Side-chain substitutions in a minibinder against KmtR

The target is KmtR, an HTH-type transcriptional regulator from Actinomycetota: MHEDTKKCTLNADSQYADFAAEVFSLLADATRVRIILALRAGEKSVGELAEAVGKSPTAVSQHLAKLRWGRIVEPRQDGNRVYYRLIDEHARELVTHAVFQAEHVVNGVPRHHRTGEGTYTTDTGAATGQQDD

The starting design is a 79-residue minibinder: HRRRRRERRRLNRQNRRLYIRFLRRLNREDVPRDQLFDVLKEIFSGSEDPFVQDFIKLYDGNKEKFQENTSKLQIRILQ

Predicted structure:
Amino acid sequence: MHEDTKKCTLNADSQYADFAAEVFSLLADATRVRIILALRAGEKSVGELAEAVGKSPTAVSQHLAKLRWGRIVEPRQDGNRVYYRLIDEHARELVTHAVFQAEHVVNGVPRHHRTGEGTYTTDTGAATGQQDD
Amino acid sequence: HRRRRRERRRLNRQNRRLYIRFLRRLNREDVPRDQLFDVLKEIFSGSEDPFVQDFIKLYDGNKEKFQENTSKLQIRILQ
């Protein structure tokens, strides 16, 4: 009795696939990736983000507008200041996984993975249960 | 019940298609922040959802208020 599972979000016929594709296209920009990484620790103003990513406040504001429409970030008004934060954990995890995948591609097998007996430890400090356990 | 649910579903599908078109436009073009309302108005002019048309009318000519209230449109379209 599972009629309600025919349209699961993660099935190939998901109604969300087109929107998800545009989210990935939105994230296909190094400055926007850096903005998202900078927001991992908490909300920041446009000026703080500009310093963190080495771009003008105008350029950062335009990137933030795109991220806002993609539902990646949202503003919070506090008097005359506007702060941005990641809207949820999904936005953070998408970029984090993409960065770790890039590290793997560039470096091949992570260095601690090559020890054979050791735990798998990334720069995040996470241990993984690799088959050489 | 059924008639209202079908009409709501139809409007939701139309609005989602238009929203994806808007995102695609933003992804393909370097749209300045102060032109976002004009692009949104262009793409959503064909929406049959009265809420969307009222939103466009309310903020036409007031781009600062538009920028402060985009979440209202997003909630309607994406939920």

The site is mostly helical, with target Asp18, Phe19, Glu22, Ser25 and Leu26 in one stretch and Gln62, Ala65, Lys66, Arg68 and Trp69 in another, followed by Arg71 in a loop. The binder meets it mainly with helices 1, 2 and 4. All structures here are computed, and all binding outcomes are predicted from them rather than measured. Each variant is made from, and compared with, the best design so far.

1. Would I regret ordering N27L+E29Q+E68D? Binder Asn27 hydrogen-bonds to target Glu22 and touches Ser25 and Leu26, while binder Glu29 and Glu68 graze target Lys66 and Arg68. Probably: predicted binding is far worse, with no reliable placement on the target. Leucine cannot make asparagine's side-chain hydrogen bonds, which may contribute, but the three effects cannot be separated.

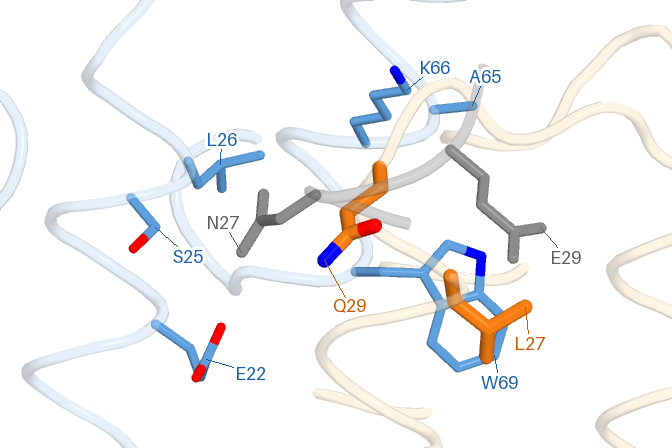
N27L and E29Q are overlaid on the earlier pose near target Glu22, Ser25, Leu26 and Lys66, with old side chains gray, new ones orange and target residues blue. These views use one predicted model apiece and draw its polar contacts as dashes; the text goes by what most predictions agree on, which may be fewer bonds.

2. What impact does I20H+R24H+Q74V have? Binder Ile20 rests against target Asp18 and Phe19, Arg24 forms a salt bridge with target Glu22, and Gln74 hydrogen-bonds to target Arg68 and Arg71. Predicted binding strength falls sharply, and the bound arrangement becomes uncertain. Histidine is mostly uncharged and valine's side chain cannot hydrogen-bond, so several contacts may fail together.

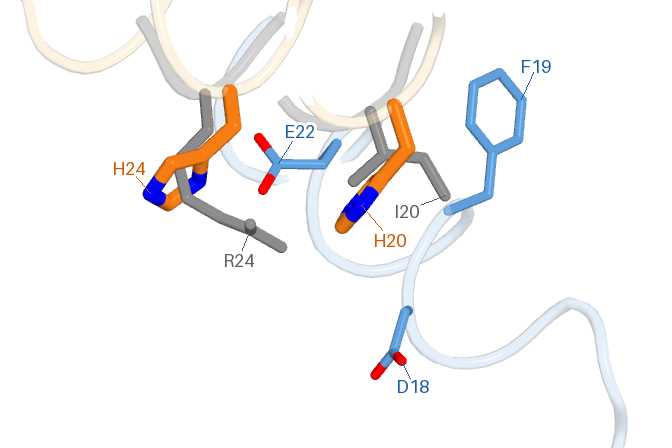
I20H and R24H are shown with target Asp18, Phe19 and Glu22.

3. Could you tell me whether L23T tends to improve or spoil binding? Binder Leu23, in helix 1, lies among target Phe19, Glu22 and Trp69. It is predicted to spoil binding badly, leaving no dependable pose. Threonine is probably too short and polar to fill the space by two aromatic rings.

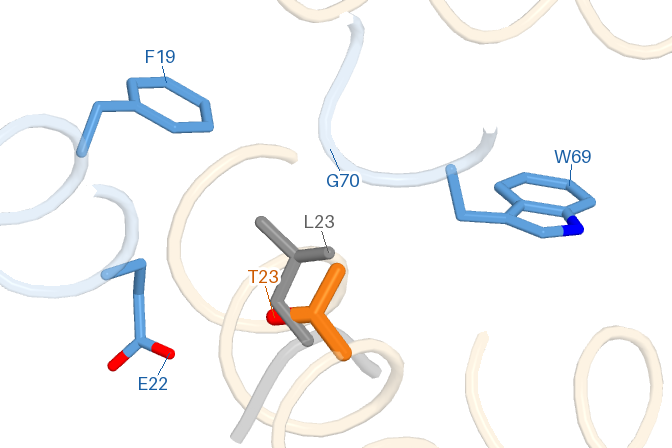
L23T is shown with target Phe19, Glu22, Trp69 and Gly70.

4. Is F22Y+L23R+L26W something I'd regret ordering? All three original helix 1 residues contact target Trp69. Probably: computed binding is much worse, and no clear complex emerges. Burying a charge while enlarging its neighbors plausibly disrupts the nonpolar surface around that tryptophan.

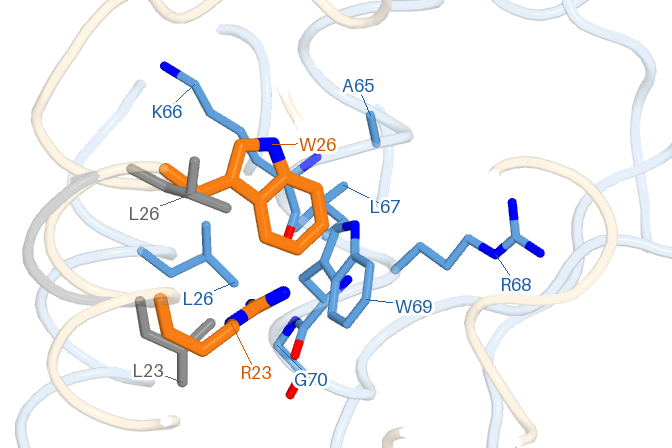
L23R and L26W are overlaid on the earlier pose near target Leu26, Lys66 and Trp69.

5. How does T70Q affect binding strength? Binder Thr70, in helix 4, hydrogen-bonds to target Arg68 and touches Trp69. Predicted strength increases, and T70Q is carried forward. Gln70 lies against both residues and hydrogen-bonds to Trp69, whose backbone also gains a bond from binder Gln74. The new side chain may simply fit this surface better, so the gain need not come from hydrogen bonding.

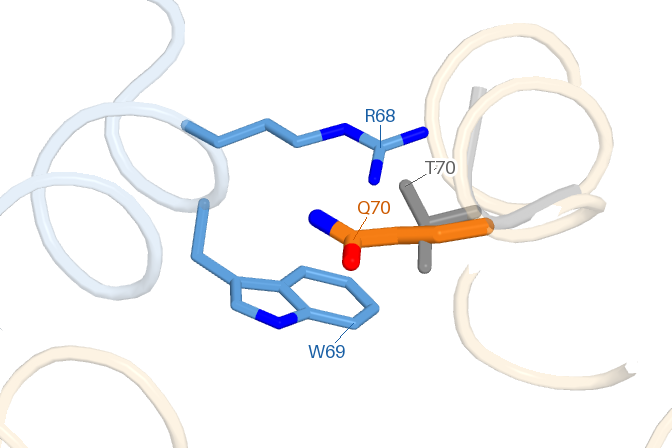
T70Q is shown with target Arg68 and Trp69.

6. Does D30L+F66Y+Q74M tend to improve or spoil binding? Binder Asp30, in a loop, pairs with target Lys66, Phe66 contacts target Trp69, and Gln74 bonds to the target backbone at Arg68 and Trp69. It spoils predicted binding severely. The salt bridge and backbone bonds disappear, Tyr66 only skims Trp69, and binder Gln70 loses its bond to that residue. Met74 still touches target Trp69 and Arg71, apparently too little to offset these losses.

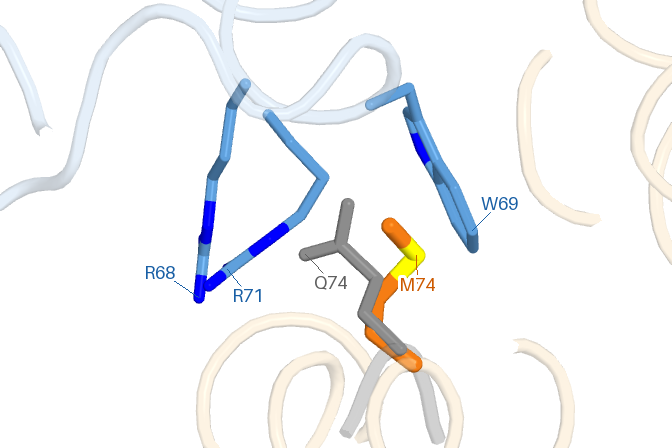
Q74M is shown with target Arg68, Trp69 and Arg71.

7. Would I regret choosing I20M+E68A+Q70L? Binder Ile20 touches target Asp18 and Phe19, Glu68 grazes target Arg68, and Gln70 hydrogen-bonds to target Trp69. Probably: modelled binding is far worse. The new side chains keep the same neighbors, but target Trp69 loses its bonds to binder positions 70 and 74 and its contact with binder Phe66. A looser fit there may be responsible, though no substitution is singled out.

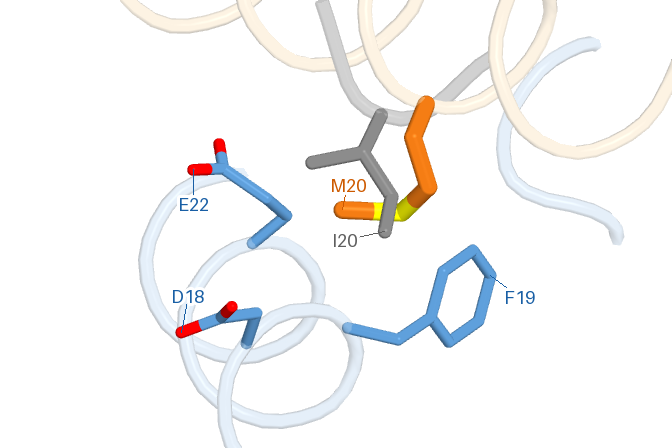
I20M is shown with target Asp18, Phe19 and Glu22.

8. What is the impact of I20R+R33K+F66N? Binder Ile20 and Phe66 cover target Phe19 and Trp69 respectively, while Arg33, in helix 2, contacts target Ser61, Gln62 and Ala65. Expected binding strength drops steeply, and the binder has no trustworthy position. Placing charged or polar groups against both aromatic rings is a likely cost.

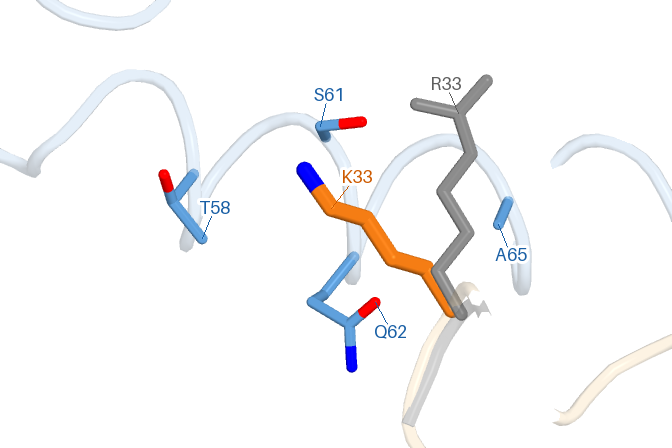
R33K is overlaid on the earlier pose near target Ser61, Gln62 and Ala65.

9. Could you say whether L23F helps or harms binding? Binder Leu23 sits against target Phe19, Glu22 and Trp69. It is predicted to harm it greatly. Phe23 also reaches target Leu26 and Gly70, but binder Ile20 loses target Asp18 and binder Leu78 loses target Phe19. The larger ring may wedge the surfaces apart, so extra contacts at one position need not mean a better fit.

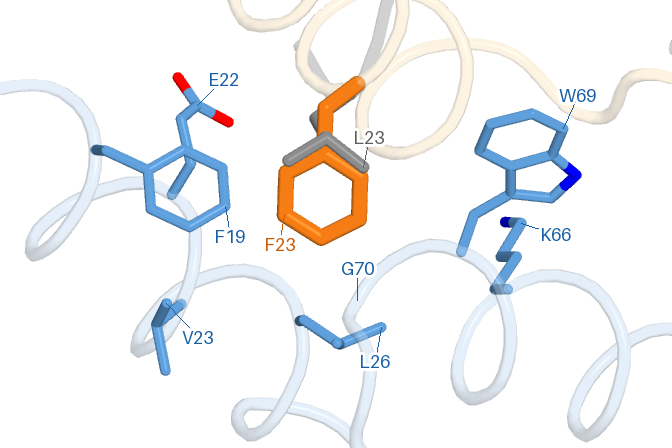
L23F is shown with target Phe19, Glu22, Leu26, Trp69 and Gly70.

10. Is I20V+L26I+L36F an order I'd regret? Binder Ile20 touches target Asp18 and Phe19, binder Leu26 contacts target Lys66 and Trp69, and Leu36, in helix 2, scarcely reaches target Ala65 and Trp69. No: predicted binding improves, and all three are kept. Phe36 now rests against Ala65 and Trp69, Ile26 stays on Trp69, and Val20 adds target Glu22. Binder Asn27 shifts its hydrogen bonds to target Ser25 and Arg32, while binder Arg28 pairs with Glu22. Filling space beside Trp69 may help, but the credit belongs to the set.

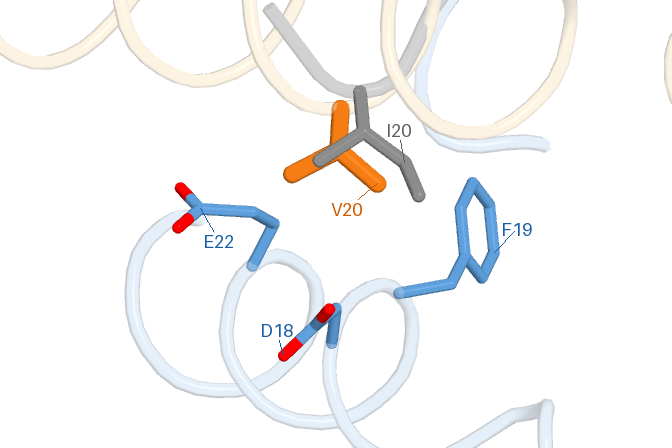
I20V is shown with target Asp18, Phe19 and Glu22.

11. What does N27E do to binding strength? Binder Asn27 hydrogen-bonds to target Arg32 and the Ser25 backbone. Predicted strength is essentially unaffected, so Asn27 stays. Glu27 forms salt bridges with target Arg32 and Lys66, but binder Arg28 loses its bridge to target Glu22 and binder Ile26 loses target Trp69. The gains and losses seem to cancel.

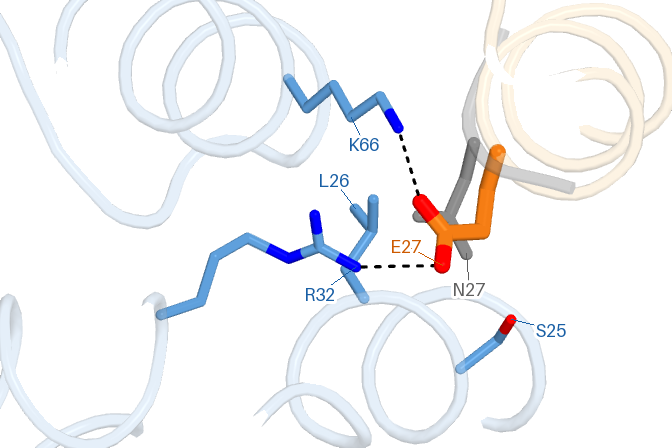
N27E is shown with target Ser25, Leu26, Arg32 and Lys66.

12. Would V20N+L40T+Q67D tend to improve or spoil binding? Binder Val20 touches target Asp18, Phe19 and Glu22, Leu40 contacts target Trp69, and the Gln67 backbone bonds to target Arg68. It spoils computed binding badly. Asp67 keeps that bond, but Asn20 loses Glu22 and Thr40 hardly reaches Trp69. Reduced nonpolar cover over the target's rings is a plausible cause.

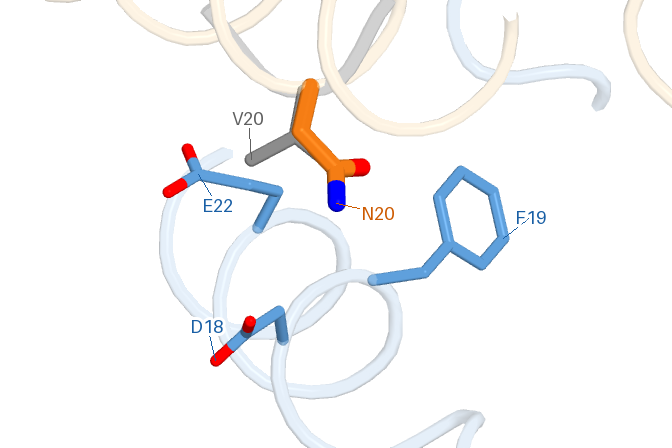
V20N is shown with target Asp18, Phe19 and Glu22.

13. Would I regret ordering V20N alone? Binder Val20 again starts against target Asp18, Phe19 and Glu22. Probably: predicted binding is far worse, with no convincing pose. This substitution is damaging by itself, suggesting that Phe19 needs a nonpolar neighbor. The individual effects of L40T and Q67D remain unknown.

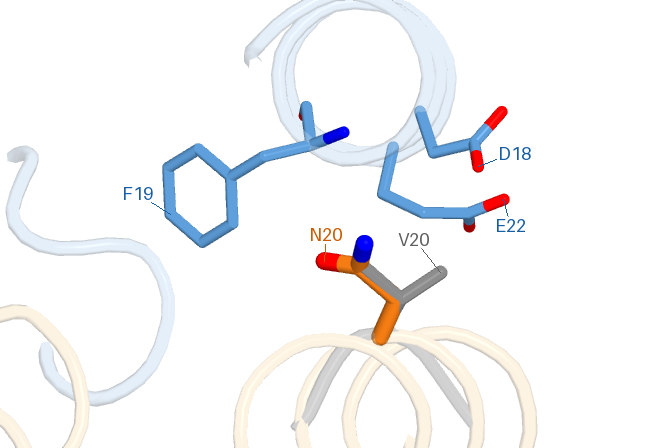
V20N is overlaid on the earlier pose near target Asp18, Phe19 and Glu22.

14. How does I26W+R33T+F66T change binding strength? Binder Ile26 and Phe66 contact target Trp69, and Arg33 meets target Ser61, Gln62 and Ala65. Modelled strength decreases greatly, and the complex is poorly defined. Adding bulk at one Trp69 contact while removing it at another may distort the pocket.

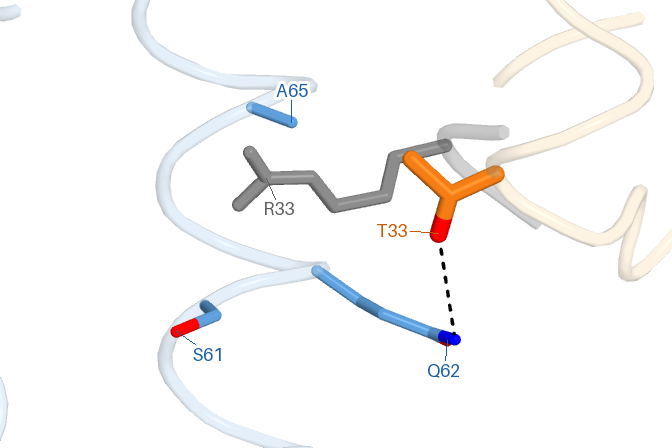
R33T is shown with target Ser61, Gln62 and Ala65.

15. Could you tell me whether F66G improves or spoils binding? Binder Phe66, in helix 4, leans on target Trp69. It tends to spoil predicted binding, though less drastically than the preceding variant. Gly66 makes no lasting target contact, and a new backbone bond from binder Val31 to target Gln62 does not compensate. Losing the ring probably matters, and glycine may also loosen the helix.

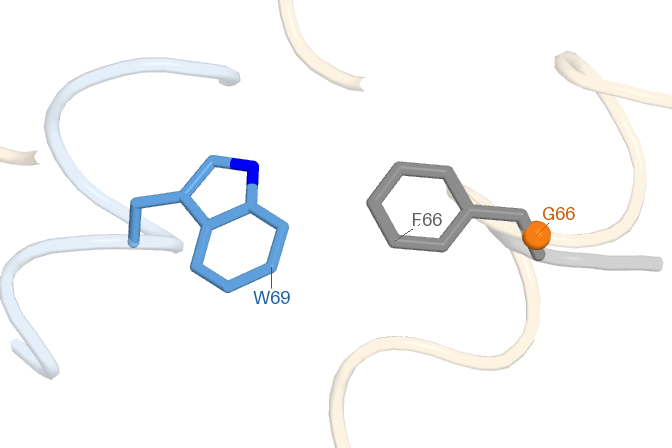
F66G is shown with target Trp69.

16. Is V20R+D30Q+F36W something I'd regret? Binder Val20 lies by target Phe19, Asp30 pairs with target Lys66, and Phe36 touches target Ala65 and Trp69. Probably: expected binding is much worse, and the binder cannot be placed reliably. A charge beside Phe19, a lost salt bridge and a larger ring could each contribute.

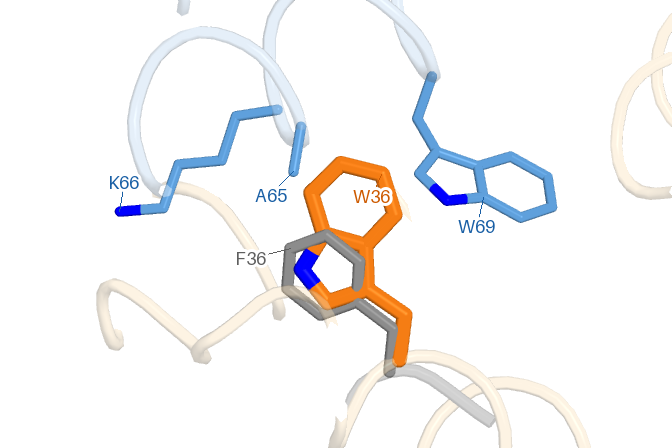
F36W is overlaid on the earlier pose near target Ala65, Lys66 and Trp69.

17. What impact does R9I+R33N+L73S have? Binder Arg9 has no stable target contact, Arg33 meets target Ser61, Gln62 and Ala65, and Leu73 brushes target Trp69. Predicted strength falls sharply, without a dependable pose. The contacts do not clearly explain so large a loss, though Leu73 might support the binder's own fold.

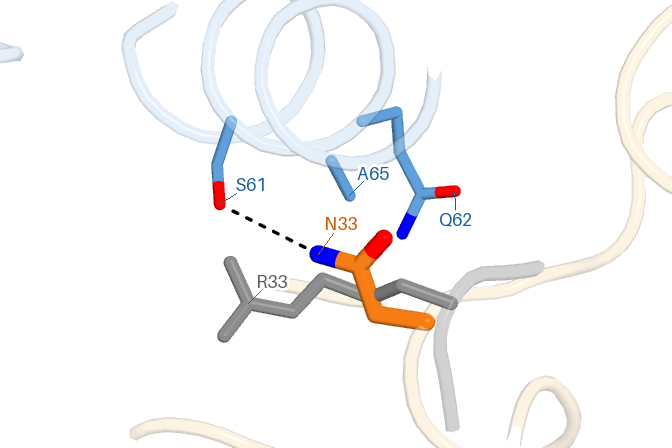
R33N is shown with target Ser61, Gln62 and Ala65.

18. Does Q70V tend to improve or spoil binding? Binder Gln70 touches and hydrogen-bonds to target Arg68 and Trp69. It seems to do neither in the prediction, so Gln70 stays. Val70 touches both without hydrogen bonds, while binder Gln74 trades its Trp69 contacts for a bond to target Arg71. Fit may matter more than hydrogen bonding at position 70.

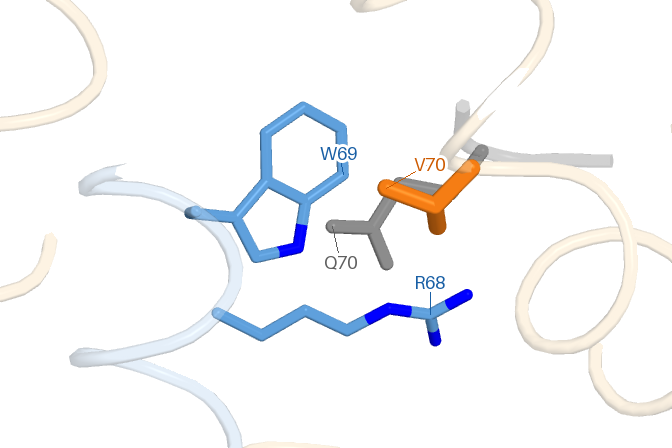
Q70V is shown with target Arg68 and Trp69.

19. Would I regret ordering L11I+R33E+S71D? Binder Leu11 and Ser71 have no persistent target contacts, while Arg33 bonds to target Ser61 and Gln62 and touches Ala65. No: predicted binding improves, and all three are kept. Asp71 forms a salt bridge with target Arg68, Glu33 loses Ser61 but keeps Ala65 and its backbone bond to Gln62, and Ile11 stays out of contact. Binder Val31 gains a backbone bond to target Lys66. Acidic residues plausibly suit this basic patch, but none of the substitutions is tested alone.

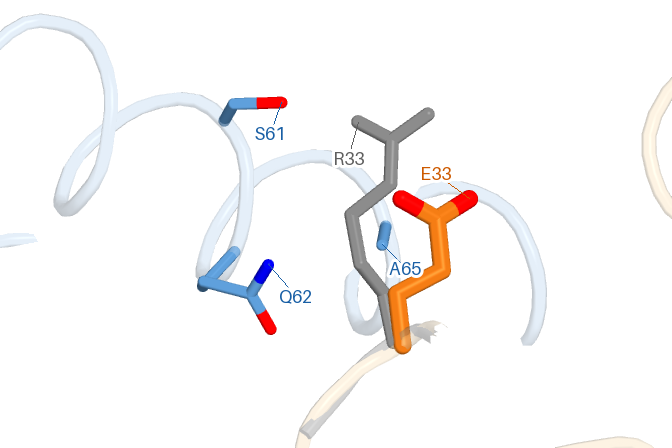
R33E is shown with target Ser61, Gln62 and Ala65.

The best design overall is variant 19, which carries L11I+I20V+L26I+R33E+L36F+T70Q+S71D. Its interface is modelled with confidence, and it is predicted to bind far better than the start: HRRRRRERRRINRQNRRLYVRFLRRINREDVPEDQFFDVLKEIFSGSEDPFVQDFIKLYDGNKEKFQENQDKLQIRILQ

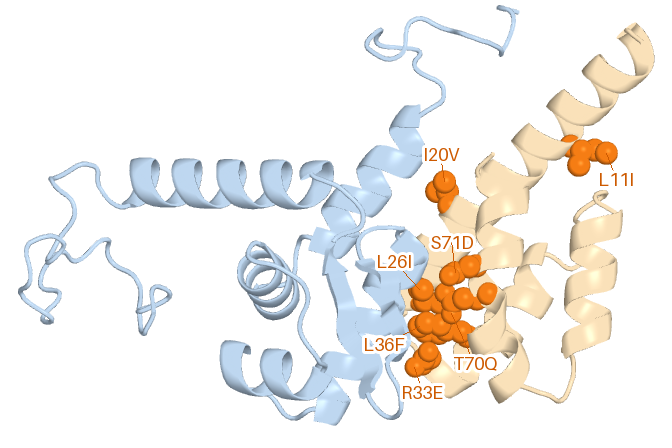
The final complex shows the target in pale blue, the binder in pale orange and side chains that differ from the start as orange spheres.

The predictions favor a closely fitted nonpolar surface around target Trp69 and Phe19. Binder Tyr19 and Leu23 touch both rings, while Phe22, Ile26, Phe36, Leu40, Phe66 and Leu73 surround Trp69, and Val20 and Leu78 cover Phe19. Single substitutions give the clearest support to leucine at 23, a nonpolar residue such as valine at 20, and phenylalanine at 66. At 70, glutamine is favored over threonine, and valine does about as well as glutamine.

Around that core, the favored designs match the target's polar groups. Binder Arg24 and Arg28 pair with target Glu22, Asp30 with target Lys66, and Asp71 with target Arg68, while binder Gln74 bonds to the target backbone. These preferences are less certain because none is tested alone. Position 27 accepts asparagine or glutamate. The predictions argue against placing polar or charged residues at 20 or 23, enlarging Leu23, or stripping side chains away from target Trp69.